The target is a bacterial exopolyphosphatase, an enzyme that trims phosphate from the ends of polyphosphate chains. The site considered here combines largely nonpolar helical surfaces with a strand and several loops carrying charged residues.

Target sequence, possibly a single domain of the enzyme: MSEEKRRLVTRADFDGVVCGALFNELDMIGDIVFAEPSDMQQGRFPVSDKDISANLPYVEGIHLCFDHHISEMERVGEKDNLIIDANAPSATRVIYSHFGGKESFPITFNRRL

Starting minibinder, 63 residues long: VSEEEFLRREARALRRIYGYEGLSEEEMVRRLRRGIRIALEAIYRGLNDREGLERALREALRR

Backbone model:
């Protein structure tokens, strides 16, 4: 278990897979786990400042939360650690854009896959 | 964790969720690499429509 890297918490779908690939390329995460939105909202999936979430409801105390649903902003309001882009087609796009796009994820990264 | 180890964790989860019976973990990893590559190329070029992108990724996973 990485002591200085975060745990990515996301949905078990293809968007979540690509989110994980982006964070792993940035060397930001050492683990990935999958959770359901209801488990996040109901407190059944504990999170902390060691966690980053993608495409899941915001939970107080999380390190960072990335989402592309405007309803999440309406539910919890603006937070410094909540990055939402309602025009993004996926959580992957929100993350890609947030961290600098092609400067942080150049075409050579894609070819290494 | 290495890229290969990371992809194996993802493959395990997706193989069960999408019901790809008979595929080895190694074969699933190979399909994931292709799908991730397709997704990143689309995102890099700004050519993305959420439903179209997701459909293309699913097709990469199927063959």

All structures and binding outcomes here were predicted by modelling; none was measured. Each variant was built on, and compared with, the best design so far, called the baseline. The first baseline was the starting binder, which the model could not place reliably on the target.

## Variant 1: Gly46

Tyrosine in place of Gly46, in a binder loop, underperformed in silico. Neither version had a trustworthy position on the target, so contacts could not explain the loss.

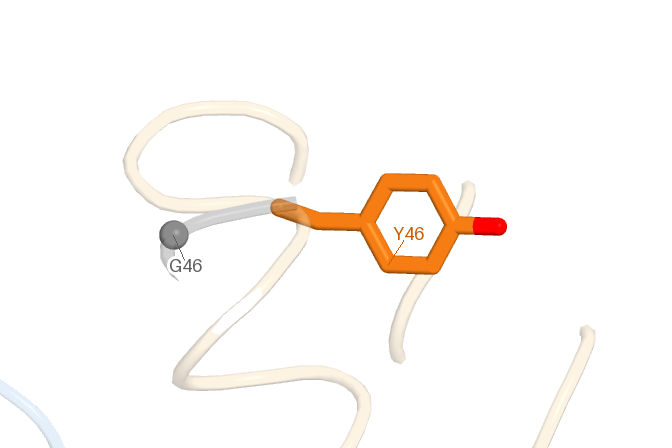
Tyrosine (orange) in place of Gly46 (gray), with the old binder laid onto the new pose; target residues, blue in the close-ups, are too distant to appear here. Dashes in these pictures mark polar contacts in a single prediction; the text goes by what most predictions agree on, which may be fewer bonds.

## Variant 2: Tyr44

Aspartate in place of Tyr44, in the binder's second helix, made little predicted difference. Trading an aromatic ring for a short acid left the placement unresolved, and tyrosine stayed.

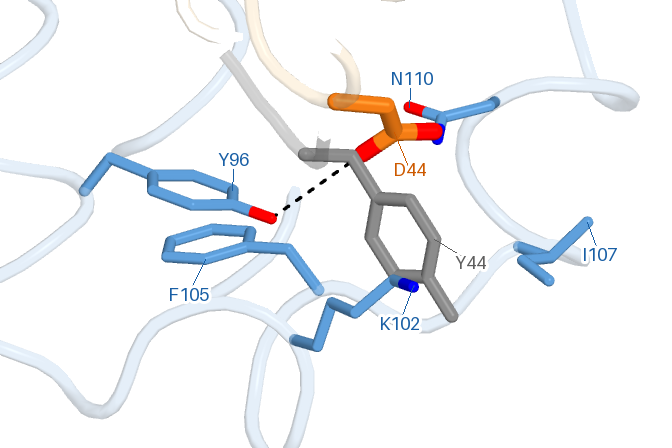
Aspartate in place of Tyr44, with target Tyr96, Lys102, Phe105, Ile107 and Asn110.

## Variant 3: Phe6 and Arg37

Threonine in place of Phe6 and valine in place of Arg37 were together expected to hurt. The first helix lost a ring and the second a charge, but without a dependable complex or separate tests, neither could be blamed.

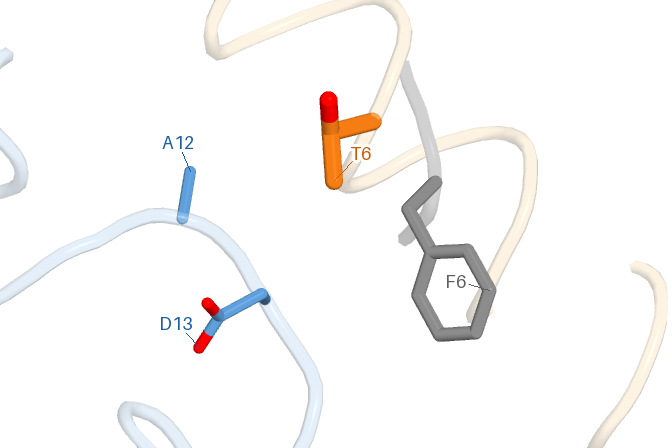
Threonine in place of Phe6, with target Ala12 and Asp13 and the old binder laid onto the new pose.

## Variant 4: Ile36 and Ile43

With leucine in place of Ile36 and tyrosine in place of Ile43, the design was less likely to bind, by the model. Both changes reshaped nonpolar positions on the second helix, whose contacts remained uncertain.

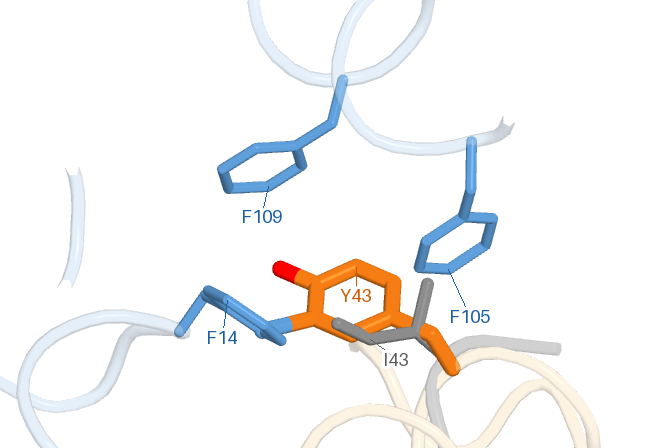
Tyrosine in place of Ile43, with target Phe14, Phe105 and Phe109 and the old binder overlaid on the new pose.

## Variant 5: Gly46

Glutamine in place of Gly46 underperformed in silico, again without a reliable placement. Since two different side chains fared poorly here, the loop may need a backbone shape that glycine adopts more easily.

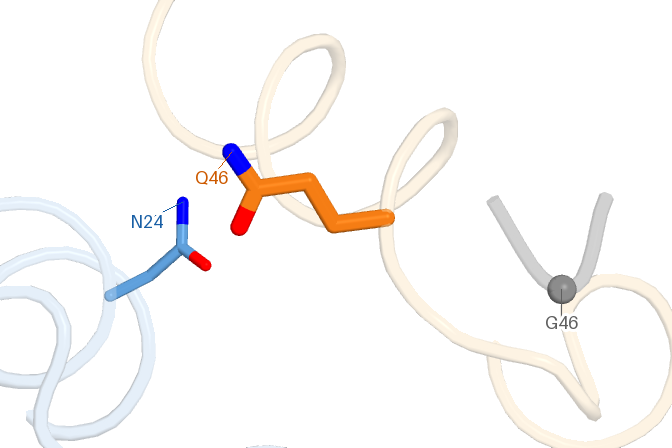
Glutamine in place of Gly46, with target Asn24 and the old binder overlaid on the new pose.

## Variant 6: Tyr18

Methionine in place of Tyr18, in the first helix, was expected to hurt. A flexible chain replaced a ring and its hydroxyl, but the complex was too uncertain to show which mattered.

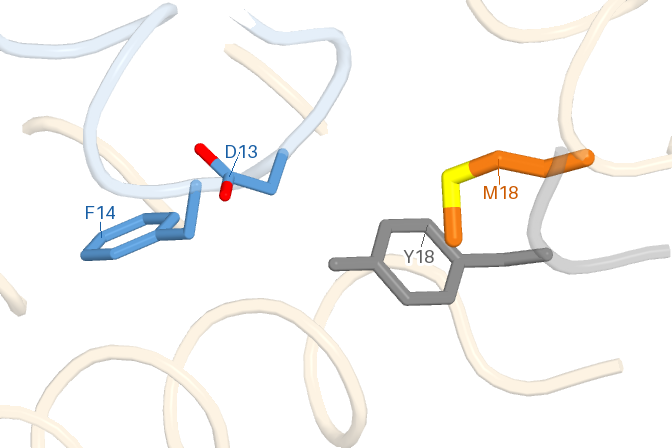
Methionine in place of Tyr18, with target Asp13 and Phe14.

## Variant 7: Ala13

Tryptophan in place of Ala13 made binding less likely, by the model. Its bulk may have been hard to accommodate on the first helix, although no dependable contacts supported that reading.

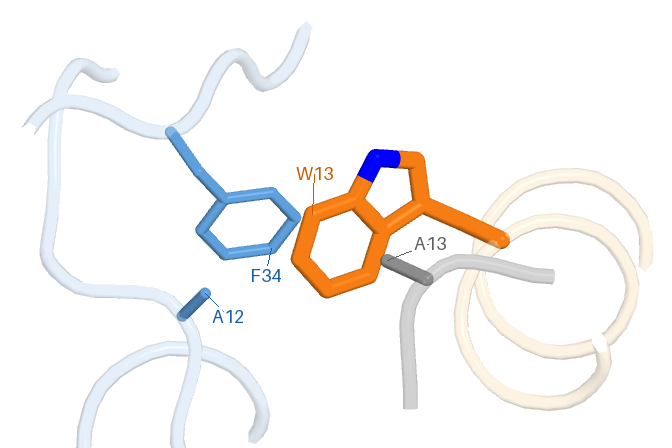
Tryptophan in place of Ala13, with target Ala12 and Phe34.

## Variant 8: Arg37

Tyrosine in place of Arg37 performed about like the baseline in silico. Exchanging charge for a ring on the second helix did not settle the binder's position, and arginine was retained.

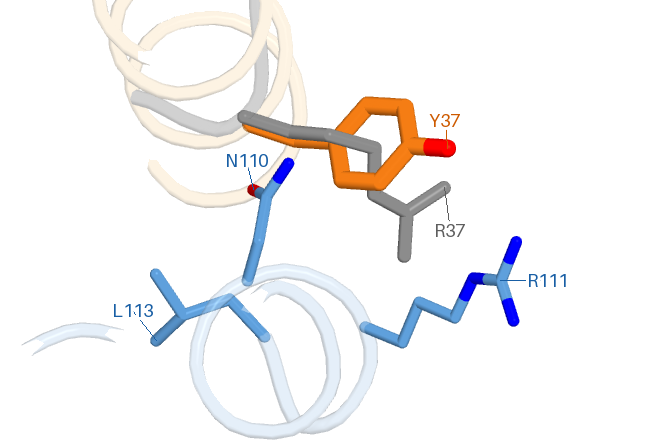
Tyrosine in place of Arg37, with target Asn110, Arg111 and Leu113.

## Variant 9: Arg9 and Leu40

Lysine in place of Arg9 and glutamate in place of Leu40, on the first and second helices, left predicted binding about level. Neither was kept. With no well-defined interface to disrupt, this tolerance said little about either position's importance.

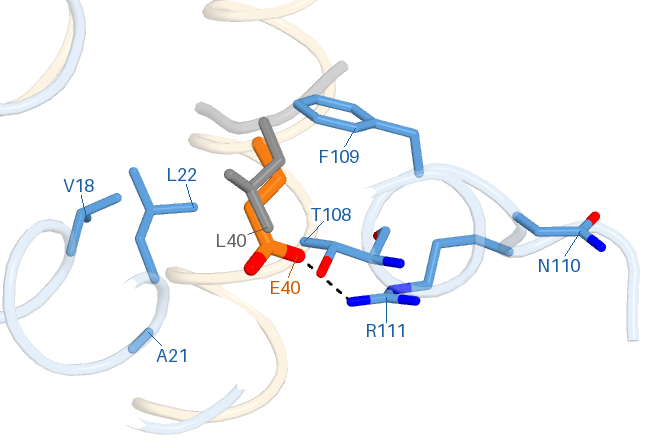
Glutamate in place of Leu40, with target residues including Val18, Leu22, Phe109 and Asn110.

## Variant 10: Glu3

Tyrosine in place of Glu3 outperformed the starting design in silico and became the baseline. The model now placed the binder with confidence. Early in the first helix, the tyrosine lay against target Gly20, Ala21 and Asn24 and hydrogen-bonded to the backbone of target Val17 and Ala21. Glycine and alanine leave a helix surface shallow and its backbone accessible, which plausibly suited a flat, hydroxyl-bearing ring better than a charged glutamate.

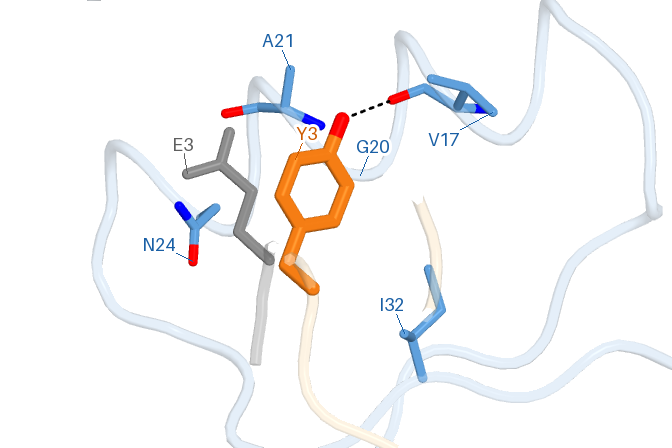
Tyrosine in place of Glu3, with target Val17, Gly20, Ala21, Asn24 and Ile32 and the old binder laid onto the new pose.

## Variant 11: Glu10

Alanine in place of Glu10, in the first helix, was expected to help and was carried forward. Glutamate had touched target Val17; alanine met both Val17 and Phe34. Removing a charge from these greasy surroundings probably lowered the cost of excluding water.

Nearby, binder Phe6 gained target Gly20, while Tyr3 reached target Leu113 and lost its hydrogen bond to Val17. Binder Val1 shifted its backbone bonding from target Asp31 and Ile32 to Gly30.

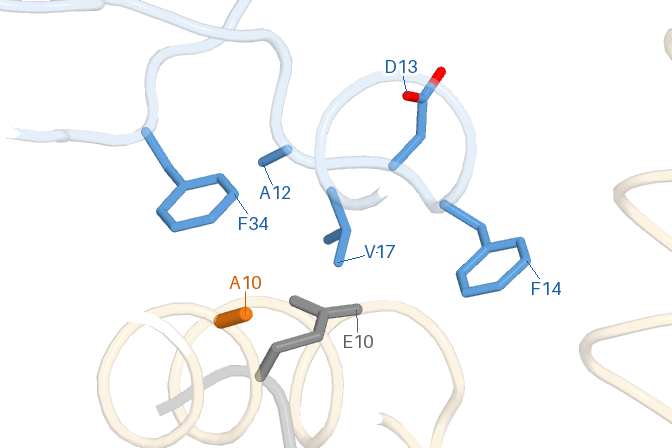
Alanine in place of Glu10, with target residues including Val17 and Phe34.

## Variant 12: Leu57

Proline in place of Leu57 underperformed in silico and was dropped. Both residues touched target Phe14, which gained contact with binder Ala56 but lost binder Leu14. Val1's bond to target Gly30 also disappeared. Proline lacks the backbone hydrogen that helices rely on, so it may have distorted the third helix.

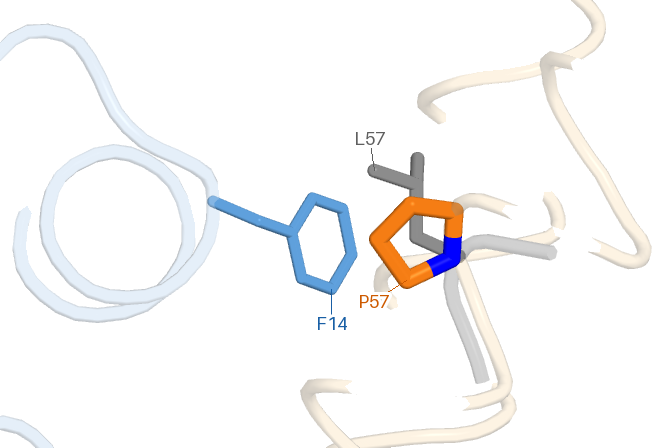
Proline in place of Leu57, with target Phe14.

## Variant 13: Leu14 and Ala39

Phenylalanine in place of Leu14, together with tyrosine in place of Ala39, made the design more likely to bind, by the model. Both entered the baseline. On the first helix, phenylalanine kept leucine's contacts with target Asp13 and Phe14 but not Val17. On the second, alanine had touched only target Phe14, whereas tyrosine reached Val18, Ser90 and Thr92 and hydrogen-bonded to Ser90.

Tyrosine suits such a mixed polar and nonpolar patch, but the credit could not be divided. Other contacts moved too: binder Ile36 and Leu40 met target Leu113, and Tyr44 gained a backbone hydrogen bond to target Lys102, while binder Val1 and Arg33 lost hydrogen bonds.

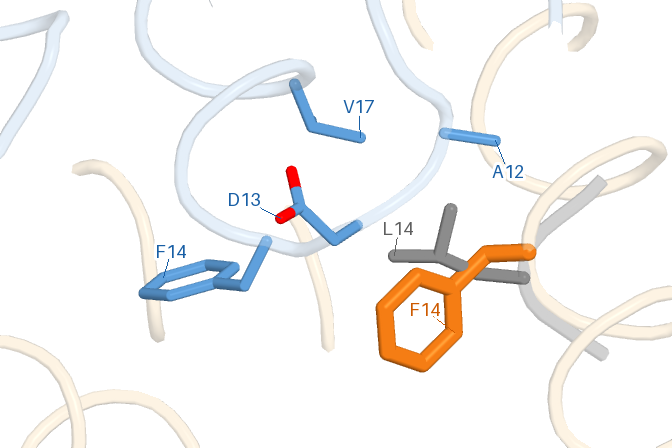
Phenylalanine in place of binder Leu14, with target Ala12, Asp13, Phe14 and Val17.

## Variant 14: Ile17 and Ala56

The variant with histidine in place of Ile17 and glycine in place of Ala56 outperformed the baseline in silico and replaced it. On the first helix, isoleucine had rested against target Glu36; histidine hydrogen-bonded to it and lay against target Ala12 and Asp13. On the third, glycine only grazed target Phe14, which alanine had contacted.

Binder Tyr18 also gained a hydrogen bond to the backbone of target Phe14, while Arg9 lost one to target Ile32. A polar ring may have suited the acidic patch better than isoleucine, though histidine was never tested alone.

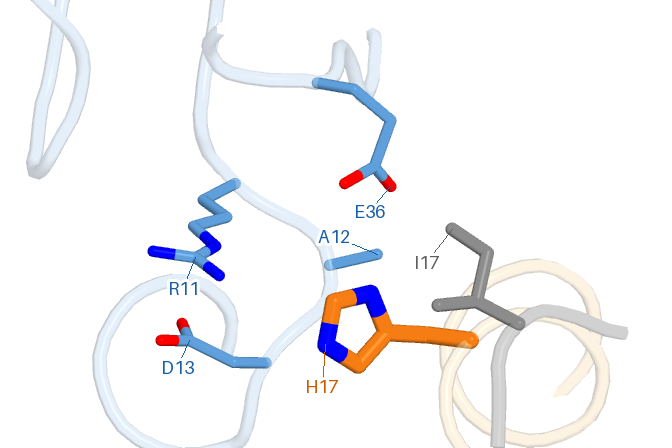
Histidine in place of Ile17, with target Arg11, Ala12, Asp13 and Glu36.

## Variant 15: Asp49 and Gly56

Threonine in place of Asp49 and alanine in place of Gly56, both in the third helix, were expected to hurt and were not kept. Aspartate had sat against target Pro89 and formed a salt bridge with Arg93; neutral threonine merely brushed Pro89. Alanine restored contact with target Phe14, but binder Leu40 and Tyr44 lost interactions with target Asn110. The missing charge pair was a plausible cause, although the paired changes left this unproven.

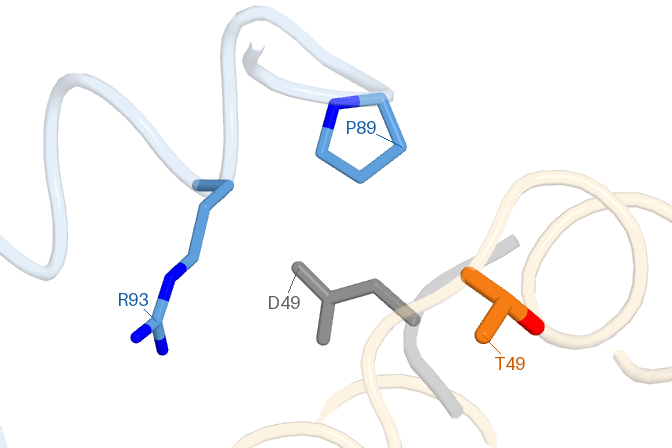
Threonine in place of Asp49, with target Pro89 and Arg93.

## Variant 16: Val1

Methionine in place of Val1 made binding more likely, by the model, and was retained. This terminal residue kept its backbone hydrogen bond to target Asn24, and the longer side chain reached target Asp31 and Ile32. The added contact with the strand apparently outweighed the loss of binder His17's hydrogen bond to target Glu36.

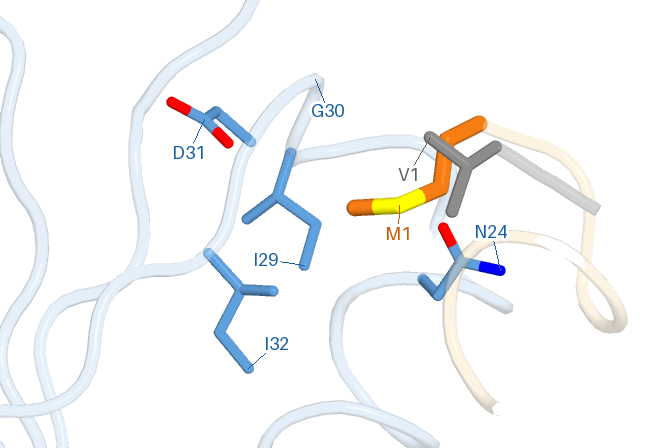
Methionine in place of Val1, with target Asn24, Ile29, Gly30, Asp31 and Ile32.

## What the predictions favor

Variant 16 was the best overall, far outperforming the start in silico with a confidently modelled interface. It carried Met1, Tyr3, Ala10, Phe14, His17, Tyr39 and Gly56.

Final sequence: MSYEEFLRRAARAFRRHYGYEGLSEEEMVRRLRRGIRIYLEAIYRGLNDREGLERGLREALRR

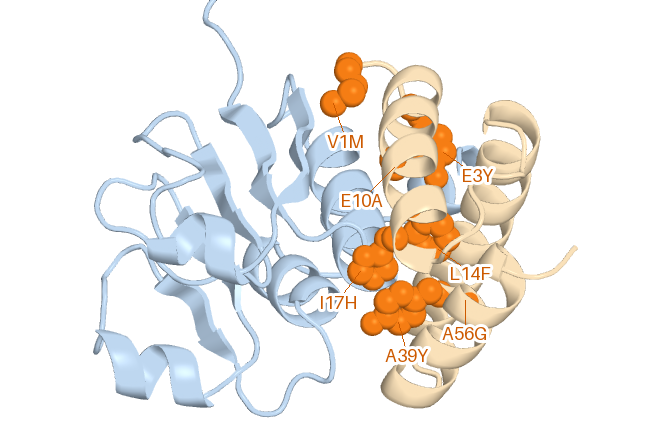
The final complex, with the target pale blue, the binder pale orange and side chains that differ from the start as orange spheres.

The predictions favor a nonpolar centre. Binder Phe6, Ala10, Phe14, Leu32 and Ile36 covered target Val17; binder Leu53, Leu57 and Ala60 gathered around target Phe14; and binder Leu40 met target Val18, Leu22, Phe109 and Leu113. Single changes support a long nonpolar side chain at binder position 1, a small uncharged one at 10, and tyrosine at 3, although that ring ultimately touched only target Leu113.

Around this centre, the predictions favor matched polar partners: tyrosine at 39 for target Ser90, histidine at 17 beside target Asp13, and aspartate at 49 for target Arg93. These preferences rest on paired changes and are less certain.

They disfavor glutamate at binder positions 3 and 10 and proline at 57. More tentatively, because the binder was then poorly placed, they also argue against a bulky residue at 13 and against replacing Tyr18 or Gly46.